Sequence changes in a minibinder against an SRPBCC domain-containing protein

The target is an SRPBCC domain-containing protein from Alphaproteobacteria.

Target sequence: MATTKAEQAFDTVTVSEVIPAPVAAVWRAWTLPEEKMTWWGRSENLKLVLCEMDVRVGGRYRYGMAADGDTEVSEAAHGCYRVVEEEKRLVYTWSWGGEEPSVRDTLVTVIFERVDANATRVTVTHERQPTKRVATIHTEGWTHMLADLVLHVENGPGEH

Starting binder sequence: SAEEAAQDVIEDLEFLASDGGGGVALQFFMIPDAPDRLADATRANLKNPEVSKEDKEEIVETMKRILSGKARKGAPKKFKEDLEALIAEYEASQ

Structure prediction before any mutation:
Amino acid sequence: MATTKAEQAFDTVTVSEVIPAPVAAVWRAWTLPEEKMTWWGRSENLKLVLCEMDVRVGGRYRYGMAADGDTEVSEAAHGCYRVVEEEKRLVYTWSWGGEEPSVRDTLVTVIFERVDANATRVTVTHERQPTKRVATIHTEGWTHMLADLVLHVENGPGEH
Amino acid sequence: SAEEAAQDVIEDLEFLASDGGGGVALQFFMIPDAPDRLADATRANLKNPEVSKEDKEEIVETMKRILSGKARKGAPKKFKEDLEALIAEYEASQ
Repeated sequence: MATTKAEQAFDTVTVSEVIPAPVAAVWRAWTLPEEKMTWWGRSENLKLVLCEMDVRVGGRYRYGMAADGDTEVSEAAHGCYRVVEEEKRLVYTWSWGGEEPSVRDTLVTVIFERVDANATRVTVTHERQPTKRVATIHTEGWTHMLADLVLHVENGPGEH
Repeated sequence: SAEEAAQDVIEDLEFLASDGGGGVALQFFMIPDAPDRLADATRANLKNPEVSKEDKEEIVETMKRILSGKARKGAPKKFKEDLEALIAEYEASQ
């Protein structure tokens, strides 16, 4: 279905990357809390310190972040799984946390497509972006997170 | 233009100040070098004689709001130190 010109640009973010790992490995990296904590949101100054995921339709997830050297945990994101198709597709709601979340009930779709035995294309589509600035931040953020996933699978657990 | 560059910085700082620690600011802080890029752009505008005093004051006030608000706890330590230094440098020059 073609969209009108007025609907383009910022309400939907799409990023894609080829991850040099089998689909099963990429799926586990995305759906196992312990593994996700090693690569998701990693930076020199912030890290994921809380990762709760009930990966089933109707299950909920929540992420907590902390700045390096800081003991206070900020609730980063939370939501509910709508679709869980093992090694193929995830759909879940996405709200950024806090007392008054600035982003509510956006929608994330993650598609896992086998390229070959040791390569998987991951495509993230993030809908219902409230503004162009937020969409831009999410585009850059997802791009860097997929690059971190590439590093994760290339270097193995516990490396930067 | 100098006015456009200053306004771009003001808008980025204002976004961080108003979103607080509310999530999207956290994603900004996780992007490699984005905080350093913003601090560098801020420094350039505060030192640029073509940027109006009014715009420079707005930049400084917005940095203070970042440091005194919810965004402080989510901001990287280096970013907070950079903003504190820029505020001090500006105020010493007044």

All structures here, and the effect of every change, come from computational predictions rather than measurements.

What happens when the binder's second helix receives L26P and Q27F together?

Prediction: Computed binding holds about steady, and the starting design remains the parent sequence. Phe27 keeps the contacts of Gln27 and adds target Trp40, Trp142 and Met145. Position 26 moves from target Ser74 and Ala76 to Met65 and Glu75, and binder Asp19 loses its hydrogen bond to target Ser102. Gains and losses may cancel, but the two changes cannot be judged separately.

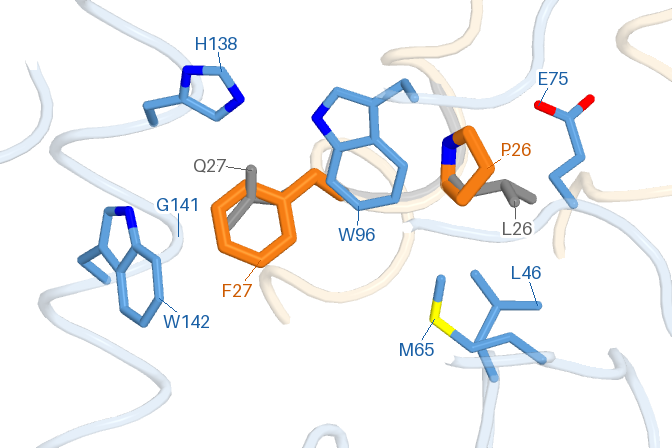
L26P and Q27F near target Met65, Glu75, Trp96 and Trp142, with old side chains gray, new ones orange and target residues blue. These views use one predicted model apiece and draw its polar contacts as dashes; a bond that most other predictions lack is treated as absent in the text.

How does a variant combining D12A in the first helix with P76K in a loop fare?

Prediction: Computed binding goes down. Asp12 forms a salt bridge with target Arg133, which alanine only grazes, while Lys76 meets target Asn45 as proline does. Binder Asp19 and Lys73 also lose interactions with target Ser102 and Glu72, respectively. The missing charge pair is a plausible cause, though either change could be responsible.

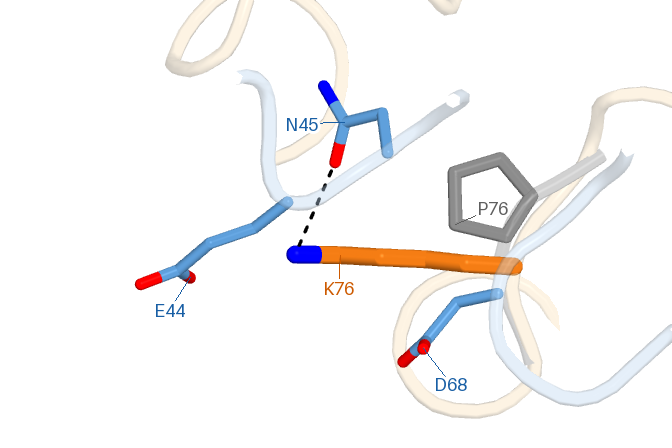
P76K beside target Glu44, Asn45 and Asp68.

What does F15D do in the first helix?

Prediction: It sends computed binding down. The Phe15 ring lies against Arg133, Val134 and Ile137 on a target helix. Aspartate forms a salt bridge with Arg133 but leaves the two nonpolar residues, suggesting that covering this hydrophobic patch is worth more than another charge pair.

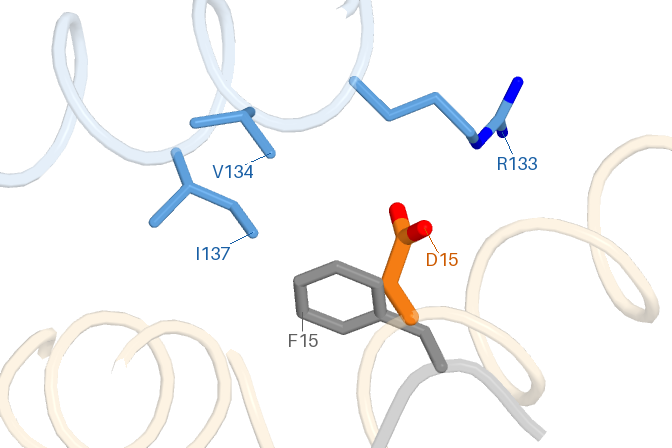
F15D with target Arg133, Val134 and Ile137.

What follows from G23L in the second helix?

Prediction: Computed binding goes down. Gly23 only brushes the target, whereas leucine reaches target Trp94, Trp96 and His138. Elsewhere, binder Glu11 loses its salt bridge to target Arg133, Phe15 leaves target Ile137, and the Asp19 hydrogen bond disappears. Making room for leucine may disturb the rest of the interface.

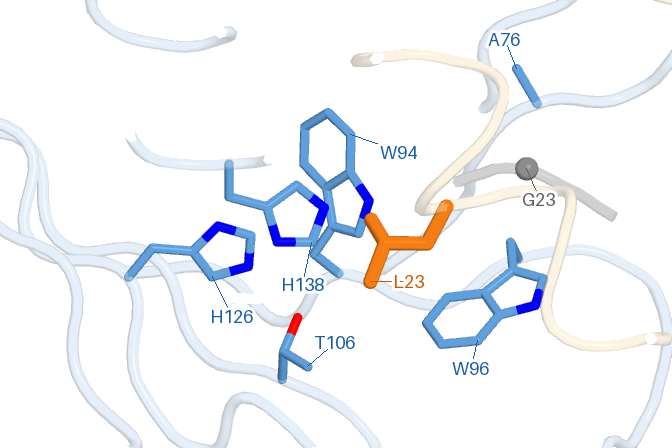
G23L among target Trp94, Trp96 and His138.

And G23I at the same position?

Prediction: Here too, computed binding goes down. Isoleucine rests against target Trp96 and Gly97, but binder Val24 loses target Val103, Gln27 loses target Ile137, and Asp19 again gives up its hydrogen bond. Both variants suggest that bulk at position 23 costs more than its new contacts return.

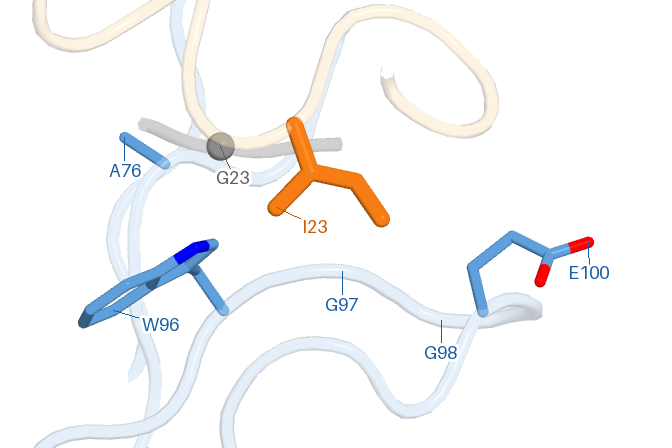
G23I next to target Trp96 and Gly97.

What is the effect of G21P, near the start of the second helix?

Prediction: Computed binding goes up, and this variant becomes the parent sequence. Neither glycine nor proline has a lasting target contact here, so the effect is probably indirect, perhaps through a stiffer helix start. Binder Gln27 gains hydrogen bonds to target Trp94 and the Ala76 backbone, and Ile31 reaches target Ile137. The gain comes despite the loss of the Asp19 hydrogen bond and some Val24 contacts.

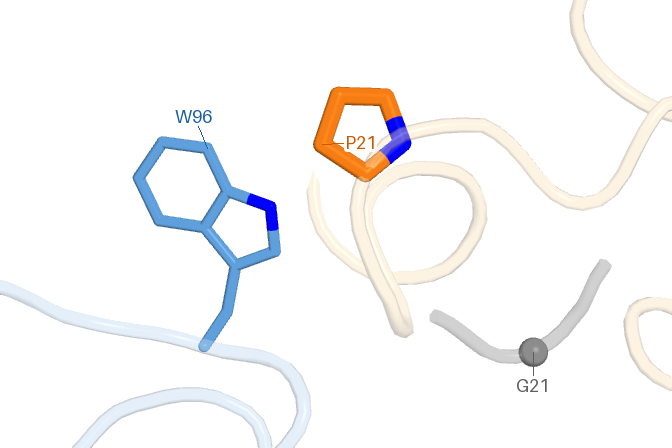
G21P near target Trp96, with the old binder superimposed on the new pose.

How does the new parent sequence respond to Q27M together with E81K, in the fifth helix?

Prediction: Computed binding goes up again, and both changes are carried forward. Met27 gives up glutamine's hydrogen bonds and settles against target Trp96, Ile137, His138 and Gly141, while binder Val24 gains target Val103 and His138. A flexible nonpolar chain may suit this largely hydrophobic site. Position 81 has no stable target contact before or after, but its contribution cannot be separated from that of Met27.

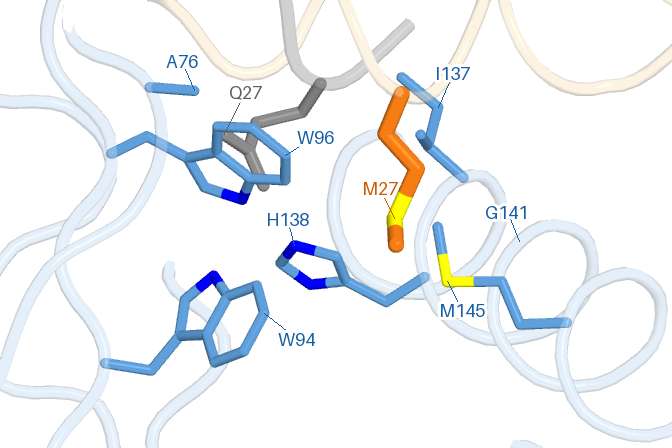
Q27M among target Trp96, Ile137, His138 and Gly141.

What if G22P places another proline in the second helix?

Prediction: Computed binding goes down. The Gly22 backbone hydrogen-bonds to the backbone of target Gly97, and proline loses that link, perhaps because it lacks an amide hydrogen and restricts backbone shape. Binder Val24 also parts from target His138.

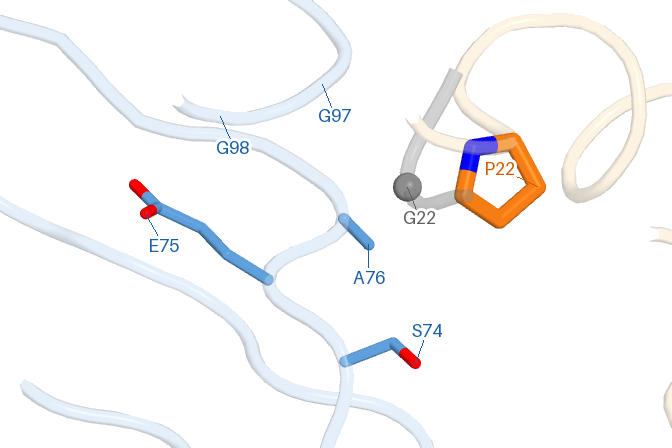
G22P near target Ala76, Gly97 and Gly98.

How does E11Y in the first helix compare with the parent sequence?

Prediction: With tyrosine, computed binding goes down. The ring still touches target Arg133 but cannot make glutamate's salt bridge, and binder Val24 loses target Val103. A negative charge seems the better partner for the arginine at this position.

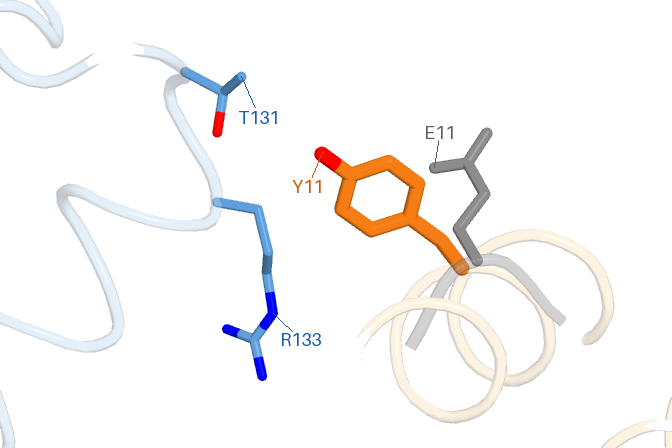
E11Y beside target Thr131 and Arg133.

What comes of R37K in the third helix?

Prediction: Computed binding goes down. Arg37 forms a salt bridge with target Glu140, while lysine holds no consistent contact. Since the charge is the same, arginine's longer reach and broader charged tip probably matter.

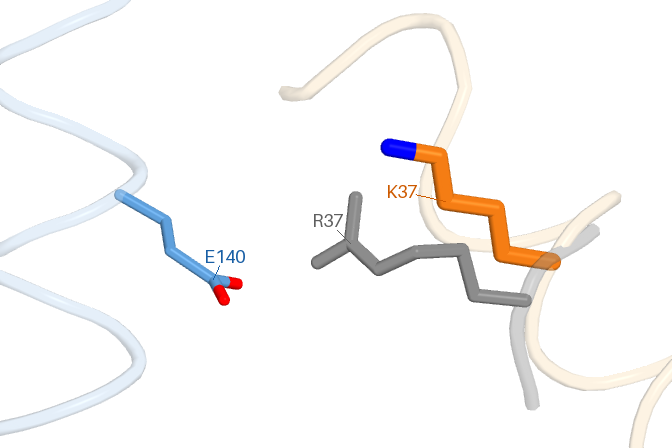
R37K with target Glu140.

What does I31R do in the loop after the second helix?

Prediction: Computed binding goes down sharply. Ile31 lies against target Glu140 and Gly141. Arginine instead contacts target His144 and forms a salt bridge with Glu140, while binder Arg37 loses its own bridge to that residue and Met30 leaves target Trp40. The new charge appears to displace an existing pair while sacrificing nonpolar packing.

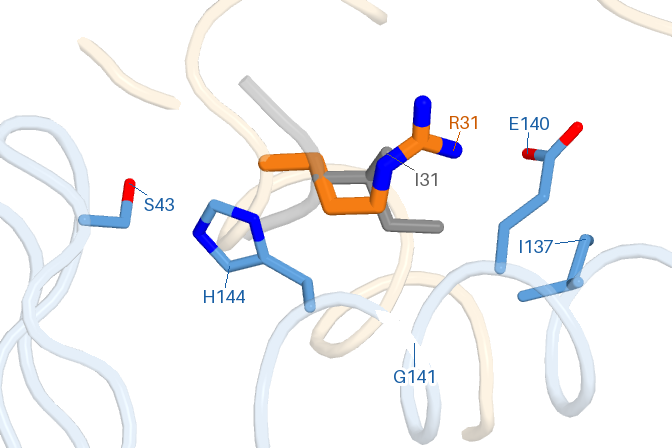
I31R near target Glu140, Gly141 and His144.

How does L26M in the second helix turn out?

Prediction: This change brings computed binding down. Both side chains touch target Leu46 and Met65, but methionine trades target Ala76 for Trp96. Binder Asp33 also ends up near the like-charged target Glu140. That repulsion, or the loss of leucine's branched shape, could explain the decline.

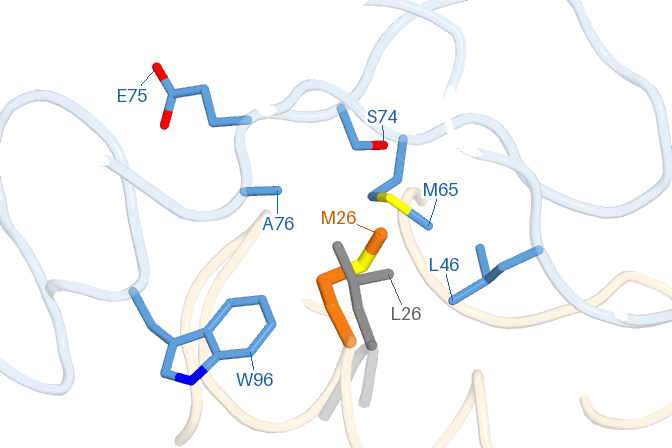
L26M among target Leu46, Met65, Ala76 and Trp96.

What about V24A in the same helix?

Prediction: Computed binding goes down. Alanine retains target Trp96 and Val134 but not valine's contacts with Val103 and His138. The binder's Gly22 backbone hydrogen bond also disappears, and Met27 leaves target Trp96, so valine may help seat the helix in this pose.

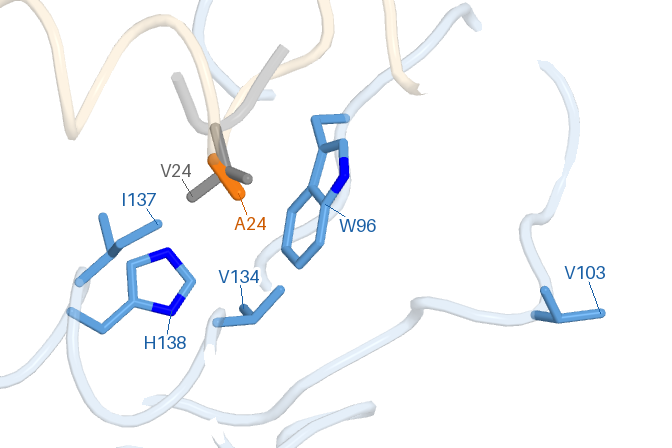
V24A with target Trp96, Val103, Val134 and His138.

What happens with D19Q, in the loop between the first two helices?

Prediction: Computed binding goes up, making this variant the parent sequence. Asp19 only skims target Ser102, whereas the longer, neutral glutamine hydrogen-bonds to it. The binder also repositions: Phe15 gains target Trp96 and Leu26 gains target Ala77 and Trp94, while Gly22 loses its backbone bond and Val24 leaves target Trp96 and Val103. The benefit may come from this rearrangement as well as the new bond.

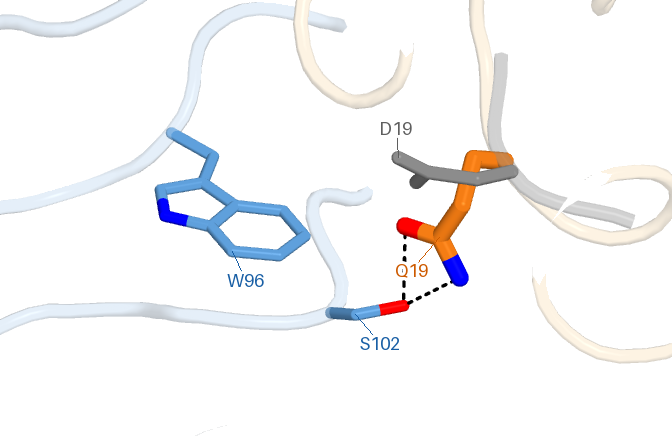
D19Q near target Trp96 and Ser102.

How does Q19N at that position compare?

Prediction: Computed binding goes down. Asparagine, one carbon shorter, touches target Ser102 without the hydrogen bond. The binder moves again, and its Phe15 loses target Trp96, Arg133 and Ile137. Glutamine's length therefore seems to matter, beyond its lack of charge.

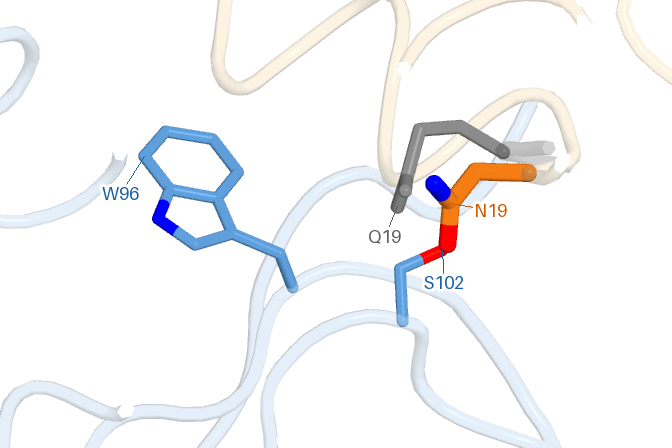
Q19N beside target Trp96 and Ser102.

What results from pairing F15Y in the first helix with F29L in the second?

Prediction: Together they take computed binding down. Tyr15 keeps only target Val134 from the patch that phenylalanine covers. Phe29 spans target Trp40, Gly41, Leu46, Lys47, Leu48 and Met65, of which leucine retains just Leu46. The binder shifts, losing its Glu11 salt bridge and Gln19 hydrogen bond. Both sites lose packing, so neither change can be blamed alone.

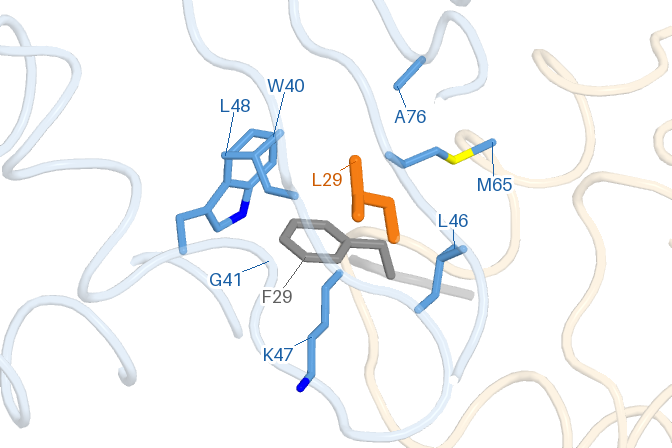
F29L among target Trp40, Leu46, Leu48 and Met65.

What is the effect of M27F in the second helix?

Prediction: Computed binding goes down. Met27 touches target Trp96 and Ile137, but phenylalanine keeps only Ile137, and binder Met30 loses target Trp40. Phe27 makes broader contacts in the earlier variant with Pro26, so the fit of this rigid ring probably depends on its neighbors and the pose.

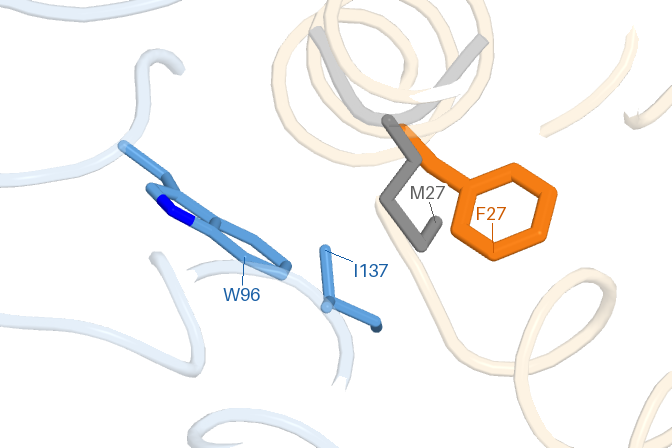
M27F with target Trp96 and Ile137.

The best design overall carries D19Q, G21P, Q27M and E81K. Its computed binding is far above that of the starting design, and its interface is predicted with confidence.

Final binder sequence: SAEEAAQDVIEDLEFLASQGPGGVALMFFMIPDAPDRLADATRANLKNPEVSKEDKEEIVETMKRILSGKARKGAPKKFKKDLEALIAEYEASQ

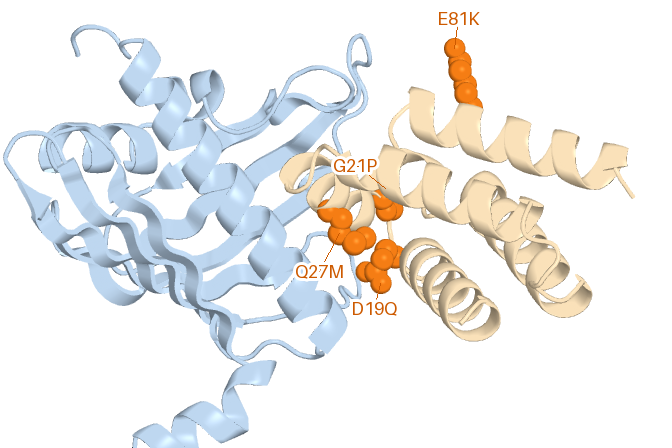
The whole final complex, with the target pale blue, the binder pale orange and side chains that differ from the start as orange spheres.

Against this target, the predictions favor a hydrophobic center with well-fitted side chains. Binder Phe15 covers target Trp96, Val134 and Ile137, Leu26 lies against target Met65, Trp94 and Trp96, and flexible Met27 meets target Trp96 and Ile137. Binder Phe29 and Met30 extend this surface toward target Trp40, although neither is tested alone, and nonpolar Ile31 rests against target Ile137 and Glu140.

Around that center, the predictions favor polar groups of suitable charge and reach: acidic residues at binder position 11 and probably 12 for target Arg133, arginine at 37 for target Glu140, and glutamine at 19 for target Ser102. Early in the second helix, they prefer proline at 21, glycine at 22 and 23, and valine over alanine at 24. They disfavor aspartate at 15, bulk at 23, shorter side chains at 19 or 37, phenylalanine in place of Met27 and, most strongly, arginine at 31.